A tryptophan on a strand of the target, a DUF982 domain-containing protein from Xanthobacter, is the most distinctive residue of the site this antibody Fv is modelled against. The structures and binding outcomes described here are all computed, with no laboratory measurement of affinity behind them.

Target: MARHWQTPLSRQIWLPDGSTLSTLADCGRVLLRRFAAGQGGAELDAAFQALIGAAEACRPEDVAFAERKVRLFFRTRALL

Starting design: VH: QVQLQESGPGLVKPSETLSLTCTVSGFSVSDAAVHWVRQAPGKGLEWLGVISEDGDTFYNTPFTSRLTISVDTSKNQFSLKLSSVTAADTAVYYCARQAPREDDHWGQGTLVTVSS VL: EIVLTQSPDFQSVTPKEKVTITCRASQSVTSKLHWYQQKPDQSPKLLIKHATNLASGIPSRFSGSGSGTDFTLTINSLEAEDAATYYCQQTDKAPLTFGQGTKLEIK

Computed backbone of the complex, before any changes:
């Protein structure tokens, strides 16, 4: 199954440190960094699965869903 | 069709506050980030700051104490205020819309001169 | 802050020649590097988004390449209307920054 990780988000995500997330790949990269830092859990897993689903389907609604899961993860973890 | 237009006074006295508006049409103010960029005569482009899609602001480091970027959704307007201006703040000021899936759009710019 | 250094600052070029402008970032910006063209008394105009993606309505003689820290804008057969100043911009991390500009003029 082809995965289109360079698919743009519908809206950018601006992290408190000024970093921008513009593609599904950007989101995946930052979430992997958080997993390596020991911040795993159900919200991280849900965000990864949503990103993978969006990368495979490339539908606007799947991308928006993944965006919401990624934003939720960052807000609940008080990140950066 | 996305459009942005800067407006404000062309002349501001030193030590006063420069105040600009960017009137937008063709997009919801929550759908894209709006940036302010300036260019002093004969000089390069200088990024001033942004108000993000989520309403958060980020300012370029030299301006953190003087710059305020805001939005008035009822008027479809973004605002820039720069306090305590000097001649070094003389520039053409642009507002610009950037979004991940679209080409960006820029206003035509407005010249602000800081002079006694 | 991520500093973008363009090269050259200025270049005088004969029509139909190939022009190469470089932009070097002080740290990786991934592919979040964009190229703008600006003619006198005009707003900047987007040419290339995300290092390689040609913006809508831009002639195919323009192309971009690179990732990380080293980026290139290429004009494969210069036209007279390409006389302008060119800027790179990174959007990977605030504060967003521009290169100092490269002015092209026609011989």
């Amino acid at each position: 199954m082809a995965r289109h990780w360079q698919t743009p988000l519908s809206r950018q995500i601006w992290l408190p440190d000024g970093s921008t997330l513009s593609t599904l790949a950007d989101c995946g990269r930052v979430l992997l960094r958080r997993f390596a830092a020991g911040q795993g859990g159900a919200e991280l897993d849900a965000a990864f699965q949503a990103l993978i689903g969006a990368a495979e389907a490339c539908r606007p609604e799947d991308v928006a869903f993944a965006e919401r899961k990624v934003r939720l993860f960052f807000r609940t973890r008080a990140l950066l | 069709q996305v459009q942005l237009q800067e407006s404000g006074p062309g002349l501001v006295k030193p030590s006063e506050t420069l105040s600009l508006t960017c009137t937008v049409s063709g997009f919801s103010v929550s759908d894209a980030a709006v940036h302010w960029v300036r260019q002093a005569p004969g000089k390069g482009l200088e990024w001033l700051g942004v108000i993000s899609e989520d309403g958060d602001t980020f300012y370029n480091t030299p301006f953190t104490s003087r710059l305020t970027i805001s939005v008035d959704t009822s008027k479809n307007q973004f605002s820039l205020k720069l306090s305590s201006v000097t001649a070094a703040d003389t520039a053409v000021y642009y507002c610009a819309r950037q979004a991940p899936r679209e080409d960006d759009h820029w206003g035509q710019g407005t010249l602000v001169t800081v002079s006694s | 802050e991520i500093v973008l250094t363009q090269s050259p600052d200025f270049q005088s070029v004969t029509p139909k020649e190939k022009v190469t402008i470089t932009c070097r970032a002080s740290q990786s910006v991934t592919s979040k590097l964009h190229w703008y063209q600006q003619k006198p008394d005009q707003s900047p105009k987007l040419l290339i988004k995300h290092a390689t993606n040609l913006a809508s309505g831009i002639p195919s003689r323009f192309s971009g390449s690179g990732s990380g820290t080293d980026f290139t804008l290429t004009i494969n057969s210069l036209e007279a209307e390409d006389a302008a100043t060119y800027y790179c911009q990174q959007t990977d991390k605030a504060p967003l920054t521009f290169g100092q500009g490269t002015k092209l003029e026609i011989k």

Numbering runs sequentially along each chain. Antibody residues carry VH or VL, and residues without a chain label belong to the target. At the start, VH H35, VH V50, VH S52 and VH F58 surround the tryptophan, W14. CDR-H3 lies along the loop from P8 to Q12, while CDR-L3 forms backbone hydrogen bonds with G18 and T20. Each trial is compared with the working design, the best one so far.

Q: What does VH E53Y + VH R101H + VL K93H do to the starting design?

A: It is predicted to destabilize the complex greatly. VH E53 hydrogen-bonds to W14 and the Q12 backbone, VH R101 hydrogen-bonds to the backbone of P8 and L9, and VL K93 rests against D17 and S19. Rings may fit poorly where these flexible chains lie, but the variant has no reliable pose, and no single change can be blamed.

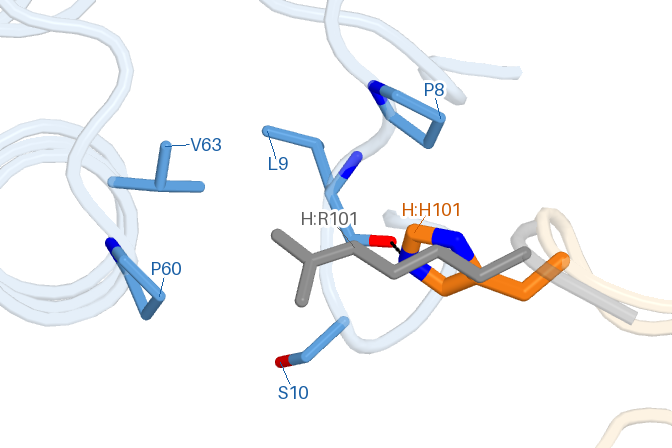
VH R101H is shown near P8, L9 and S10, with the old side chain gray, the new one orange and target residues blue. Dashes in these pictures mark polar contacts in a single prediction; only those that persist from model to model count as bonds in the text.

Q: How does VH D54E + VL K93D fare?

A: This variant is a poorer predicted binder. VH D54 in CDR-H2 forms salt bridges with R11 and R71, and glutamate keeps that charge. VL K93D reverses a charge beside D17, so repulsion is plausible, though the new contacts are too uncertain to confirm it.

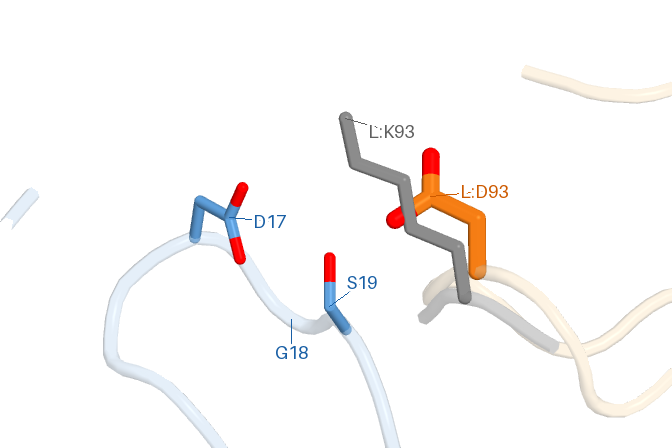
VL K93D is overlaid on the working design's pose beside D17, G18 and S19.

Q: What follows from VH D31Y + VH V50I?

A: The pair is predicted to impair binding. VH D31 in CDR-H1 only grazes R11, while VH V50 sits against W14. Losing an acid near arginine or crowding the tryptophan could each cost something, but no dependable pose distinguishes the two.

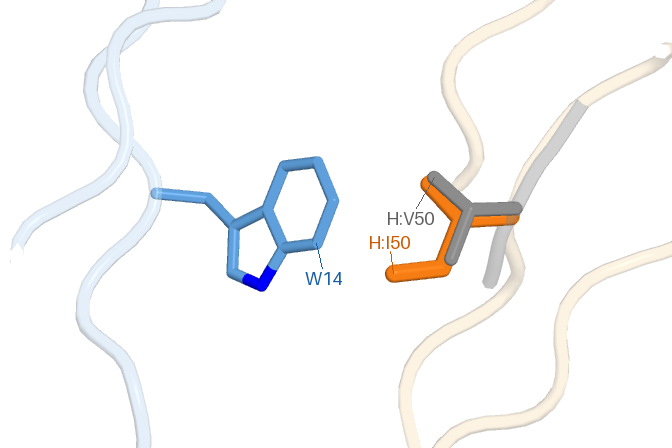
VH V50I is overlaid on the working design's pose next to W14.

Q: What is the effect of VH S52Y + VH E53H + VH F58I, all in CDR-H2?

A: The result is a much poorer predicted binder. All three original residues touch W14, and VH F58 also meets G18. The variant cannot be placed with confidence. Swapping serine for a bulky ring while removing an acid and the phenylalanine may distort the tryptophan's pocket.

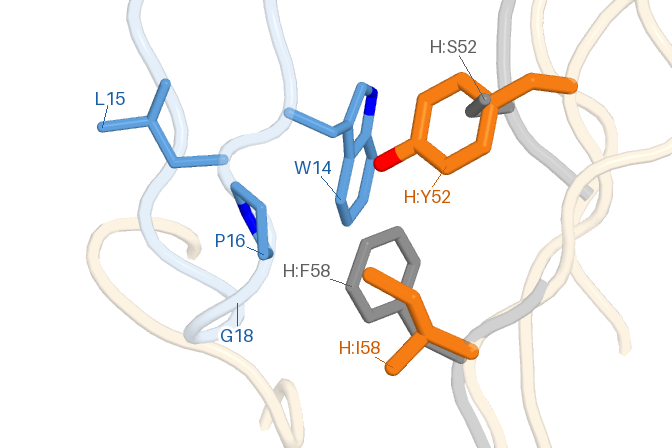
VH F58I and VH S52Y are overlaid on the working design's pose with W14, P16 and G18.

Q: How does VH A33L + VH F58T compare?

A: It is predicted to impair binding severely, so the starting design stays in place. VH A33 in CDR-H1 lightly brushes Q12 and W14. Leucine adds bulk there with no polar group, and threonine offers W14 and G18 less surface than phenylalanine. Without a trustworthy pose, either explanation is conjecture.

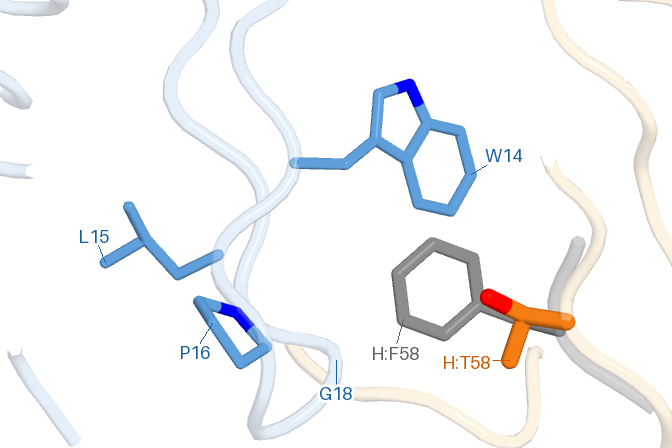
VH F58T is overlaid on the working design's pose near W14, P16 and G18.

Q: What happens with VH A99H + VL T30Y?

A: The pair is predicted to stabilize the complex, and both changes enter the working design. In CDR-L1, VL T30 hardly reaches R29, whereas tyrosine lies against it and hydrogen-bonds to R33. An aromatic ring tipped with a hydroxyl appears to suit these helical arginines. VH A99 has no steady contact, and histidine only skims S10. The tyrosine seems the likelier contributor, but it is not tested alone, and the pose also shifts, bringing VL K32 near the like-charged R29.

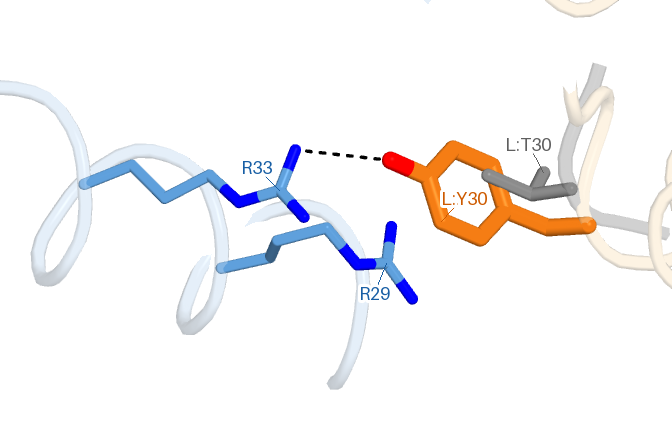
VL T30Y is shown with R29 and R33.

Q: What comes of VH S52W + VH H99T + VL K93N?

A: It is predicted to destabilize the complex sharply and is set aside. VH S52 lies against W14, VH H99 is at the fringe near S10, and VL K93 meets D17 and S19. Tryptophan, like the earlier tyrosine, may be too large for VH position 52, but neither is tested alone and no reliable pose emerges.

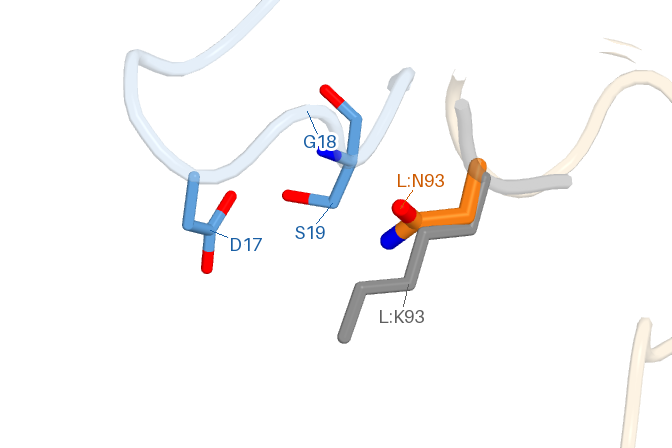
VL K93N is shown beside D17, G18 and S19.

Q: What does VH A33E do on its own?

A: It gives a much better predicted binder and is carried forward. Alanine in the working design simply touches W14. Glutamate keeps that packing and hydrogen-bonds to both Q12 and W14, probably because a carboxylate can accept bonds from amide and indole NH groups. Nearby, VH E53 gives up its hydrogen bonds to those residues and settles against R11, VH S30 loses a backbone bond to R11, and VL L96 gains contact with W14.

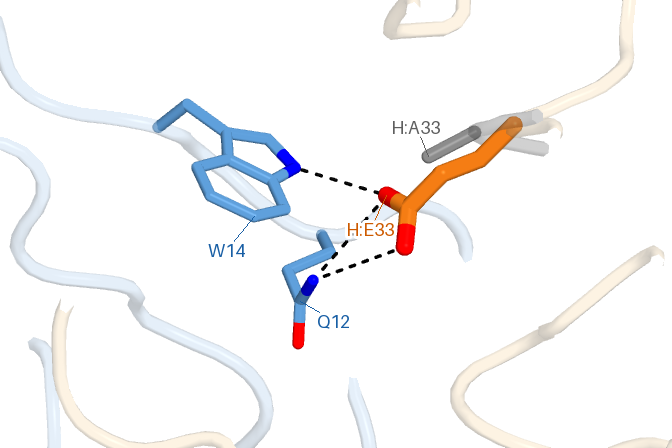
VH A33E is shown with Q12 and W14.

Q: How does VH F58I fare alone?

A: It is predicted to impair binding, so phenylalanine stays. The ring spans W14, P16 and G18, whereas isoleucine reaches only W14. VH D54 also loses its salt bridge to R71, although VH R101 gains contact with L9. A broad, flat side chain seems to cover this patch better than a branched one.

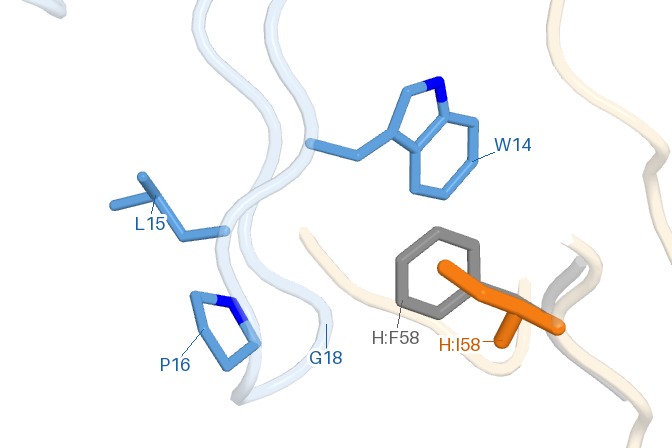
VH F58I is shown near W14, P16 and G18.

Q: What is the effect of VH S52N + VH D54E + VH P100I?

A: The trio is predicted to improve binding and joins the working design. Asparagine keeps the W14 contact, and glutamate keeps the salt bridges to R11 and R71. In CDR-H3, proline touches R11 and Q12, while isoleucine also reaches L9 and S22. That wider packing may explain the gain, though no variant isolates it.

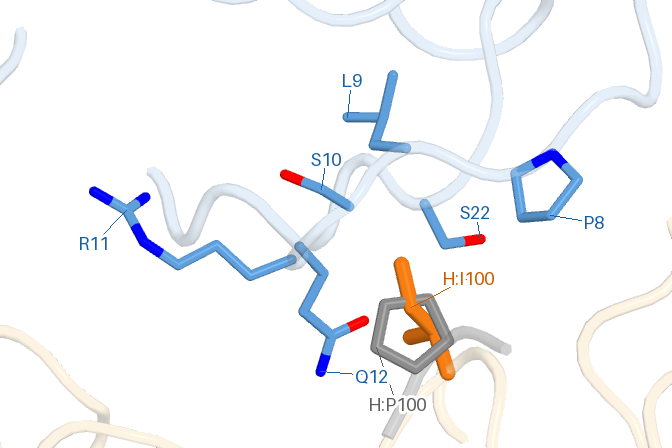
VH P100I is shown with L9, R11, Q12 and S22.

Q: How does VH F58M + VL Y30Q + VL K32N compare?

A: It is a far poorer predicted binder. The changes remove the ring against W14, P16 and G18, the tyrosine against R29 and R33, and a lysine that pairs with D26 and hydrogen-bonds to the T20 backbone. Any of these losses could matter, and the replacements cannot be placed reliably.

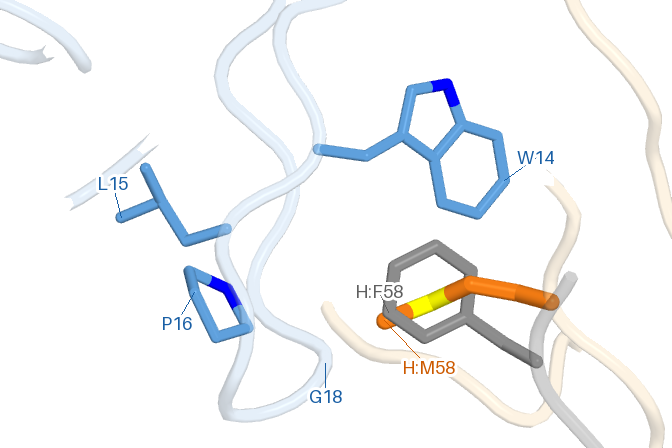
VH F58M is shown near W14, P16 and G18.

Q: What follows from VH H99D + VH R101N + VL K93T?

A: Predicted binding is essentially unchanged, and the working design stands. Arginine bonds to the backbone of P8 and L9, while asparagine bonds to that of L9 and S10 and still touches P8, suggesting that hydrogen bonding matters more here than charge. Aspartate loses histidine's faint contact with S10, and threonine only grazes the D17 to S19 stretch where lysine rests.

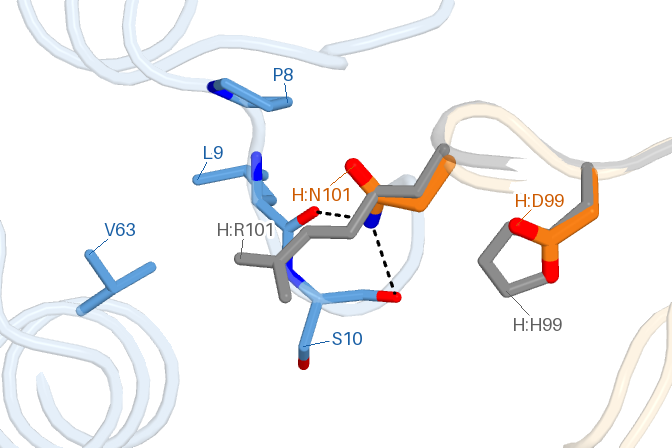
VH R101N and VH H99D are shown near P8, L9 and S10.

Q: What does VH E33I do?

A: It is predicted to destabilize the complex, so glutamate is kept. Isoleucine touches Q12 but gives up both hydrogen bonds and the packing against W14. VH N52 also loses W14, and VH E53 and VH I100 lose R11. Glutamate's advantage therefore seems to come from its polar tip more than its bulk.

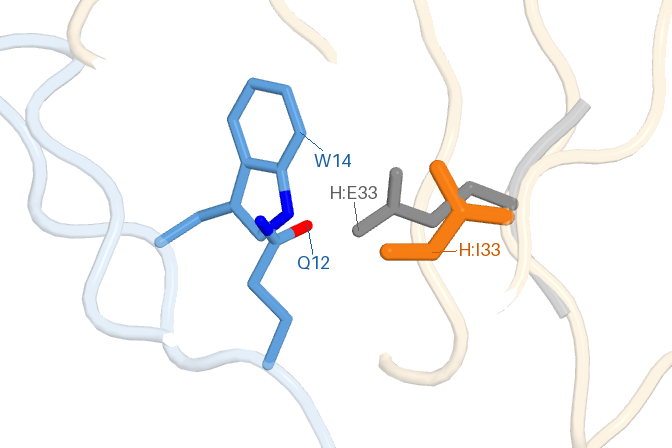
VH E33I is shown with Q12 and W14.

Q: What happens with VH F58I + VH R101H + VL L96Y?

A: It is predicted to impair binding greatly. Isoleucine again misses P16 and G18, the R71 salt bridge again breaks, and histidine keeps only the L9 bond of arginine's two. In CDR-L3, tyrosine trades leucine's W14 contact for packing and a hydrogen bond with T20, while VL T91 and VL D92 each lose a backbone bond to T20. The ring may displace those partners, adding to the cost of VH F58I.

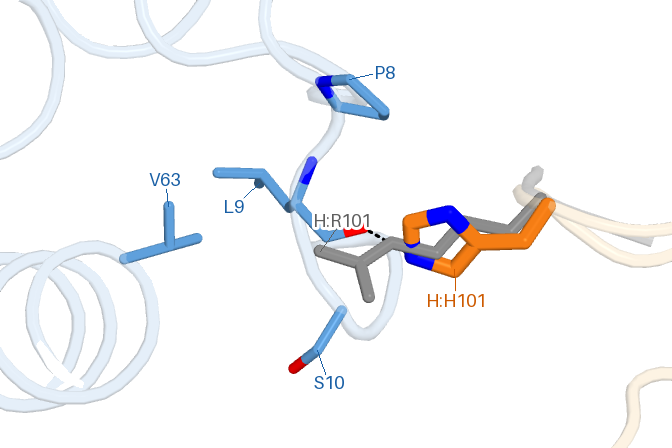
VH R101H is shown beside P8, L9 and S10.

Q: How does VH E33H + VL A94L fare?

A: The variant is a much poorer predicted binder. Histidine keeps glutamate's hydrogen bond to Q12 but not the one to W14. Leucine retains alanine's contacts with G18 and adds W14 and T20, yet VH F58 loses G18, VL K93 shifts from S19 to G18, and VH E54 loses R71. The missing bond and crowding by leucine could both contribute.

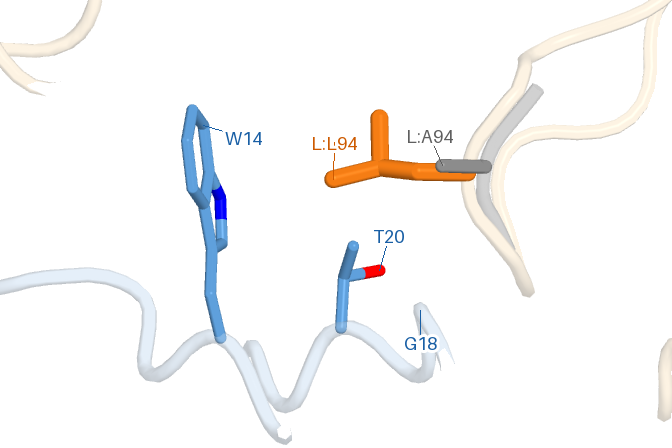
VL A94L is shown with W14, G18 and T20.

The best design overall carries VH A33E + VH S52N + VH D54E + VH A99H + VH P100I + VL T30Y. It is a far better predicted binder than the start, and its interface is modelled with confidence.

Final design: VH: QVQLQESGPGLVKPSETLSLTCTVSGFSVSDAEVHWVRQAPGKGLEWLGVINEEGDTFYNTPFTSRLTISVDTSKNQFSLKLSSVTAADTAVYYCARQHIREDDHWGQGTLVTVSS VL: EIVLTQSPDFQSVTPKEKVTITCRASQSVYSKLHWYQQKPDQSPKLLIKHATNLASGIPSRFSGSGSGTDFTLTINSLEAEDAATYYCQQTDKAPLTFGQGTKLEIK

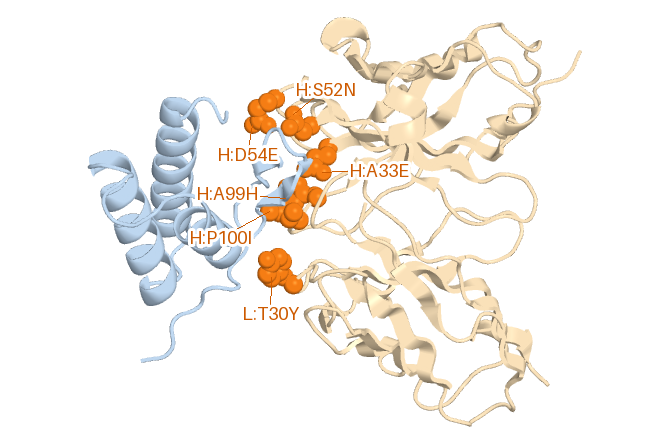
The final complex is shown with the target pale blue, the binder pale orange and side chains that differ from the start as orange spheres.

Against this target, the predictions favor enclosing W14. The clearest preferences are glutamate at VH 33, hydrogen-bonding to Q12 and W14, and phenylalanine at VH 58, covering W14, P16 and G18. Combined changes and modelled contacts suggest an acid at VH 54 for R11 and R71, isoleucine at VH 100, and arginine or asparagine at VH 101 to bond to the target's loop backbone. On the light chain, they point to tyrosine at VL 30 for R29 and R33, lysine at VL 32 for D26, and intact CDR-L3 backbone bonds to G18 and T20.

The predictions disfavor isoleucine at VH 33 or VH 58. Less certainly, since these appear only alongside other changes, they also argue against large rings at VH 52 or VL 96, extra bulk at VL 94, and an acid at VL 93 beside D17.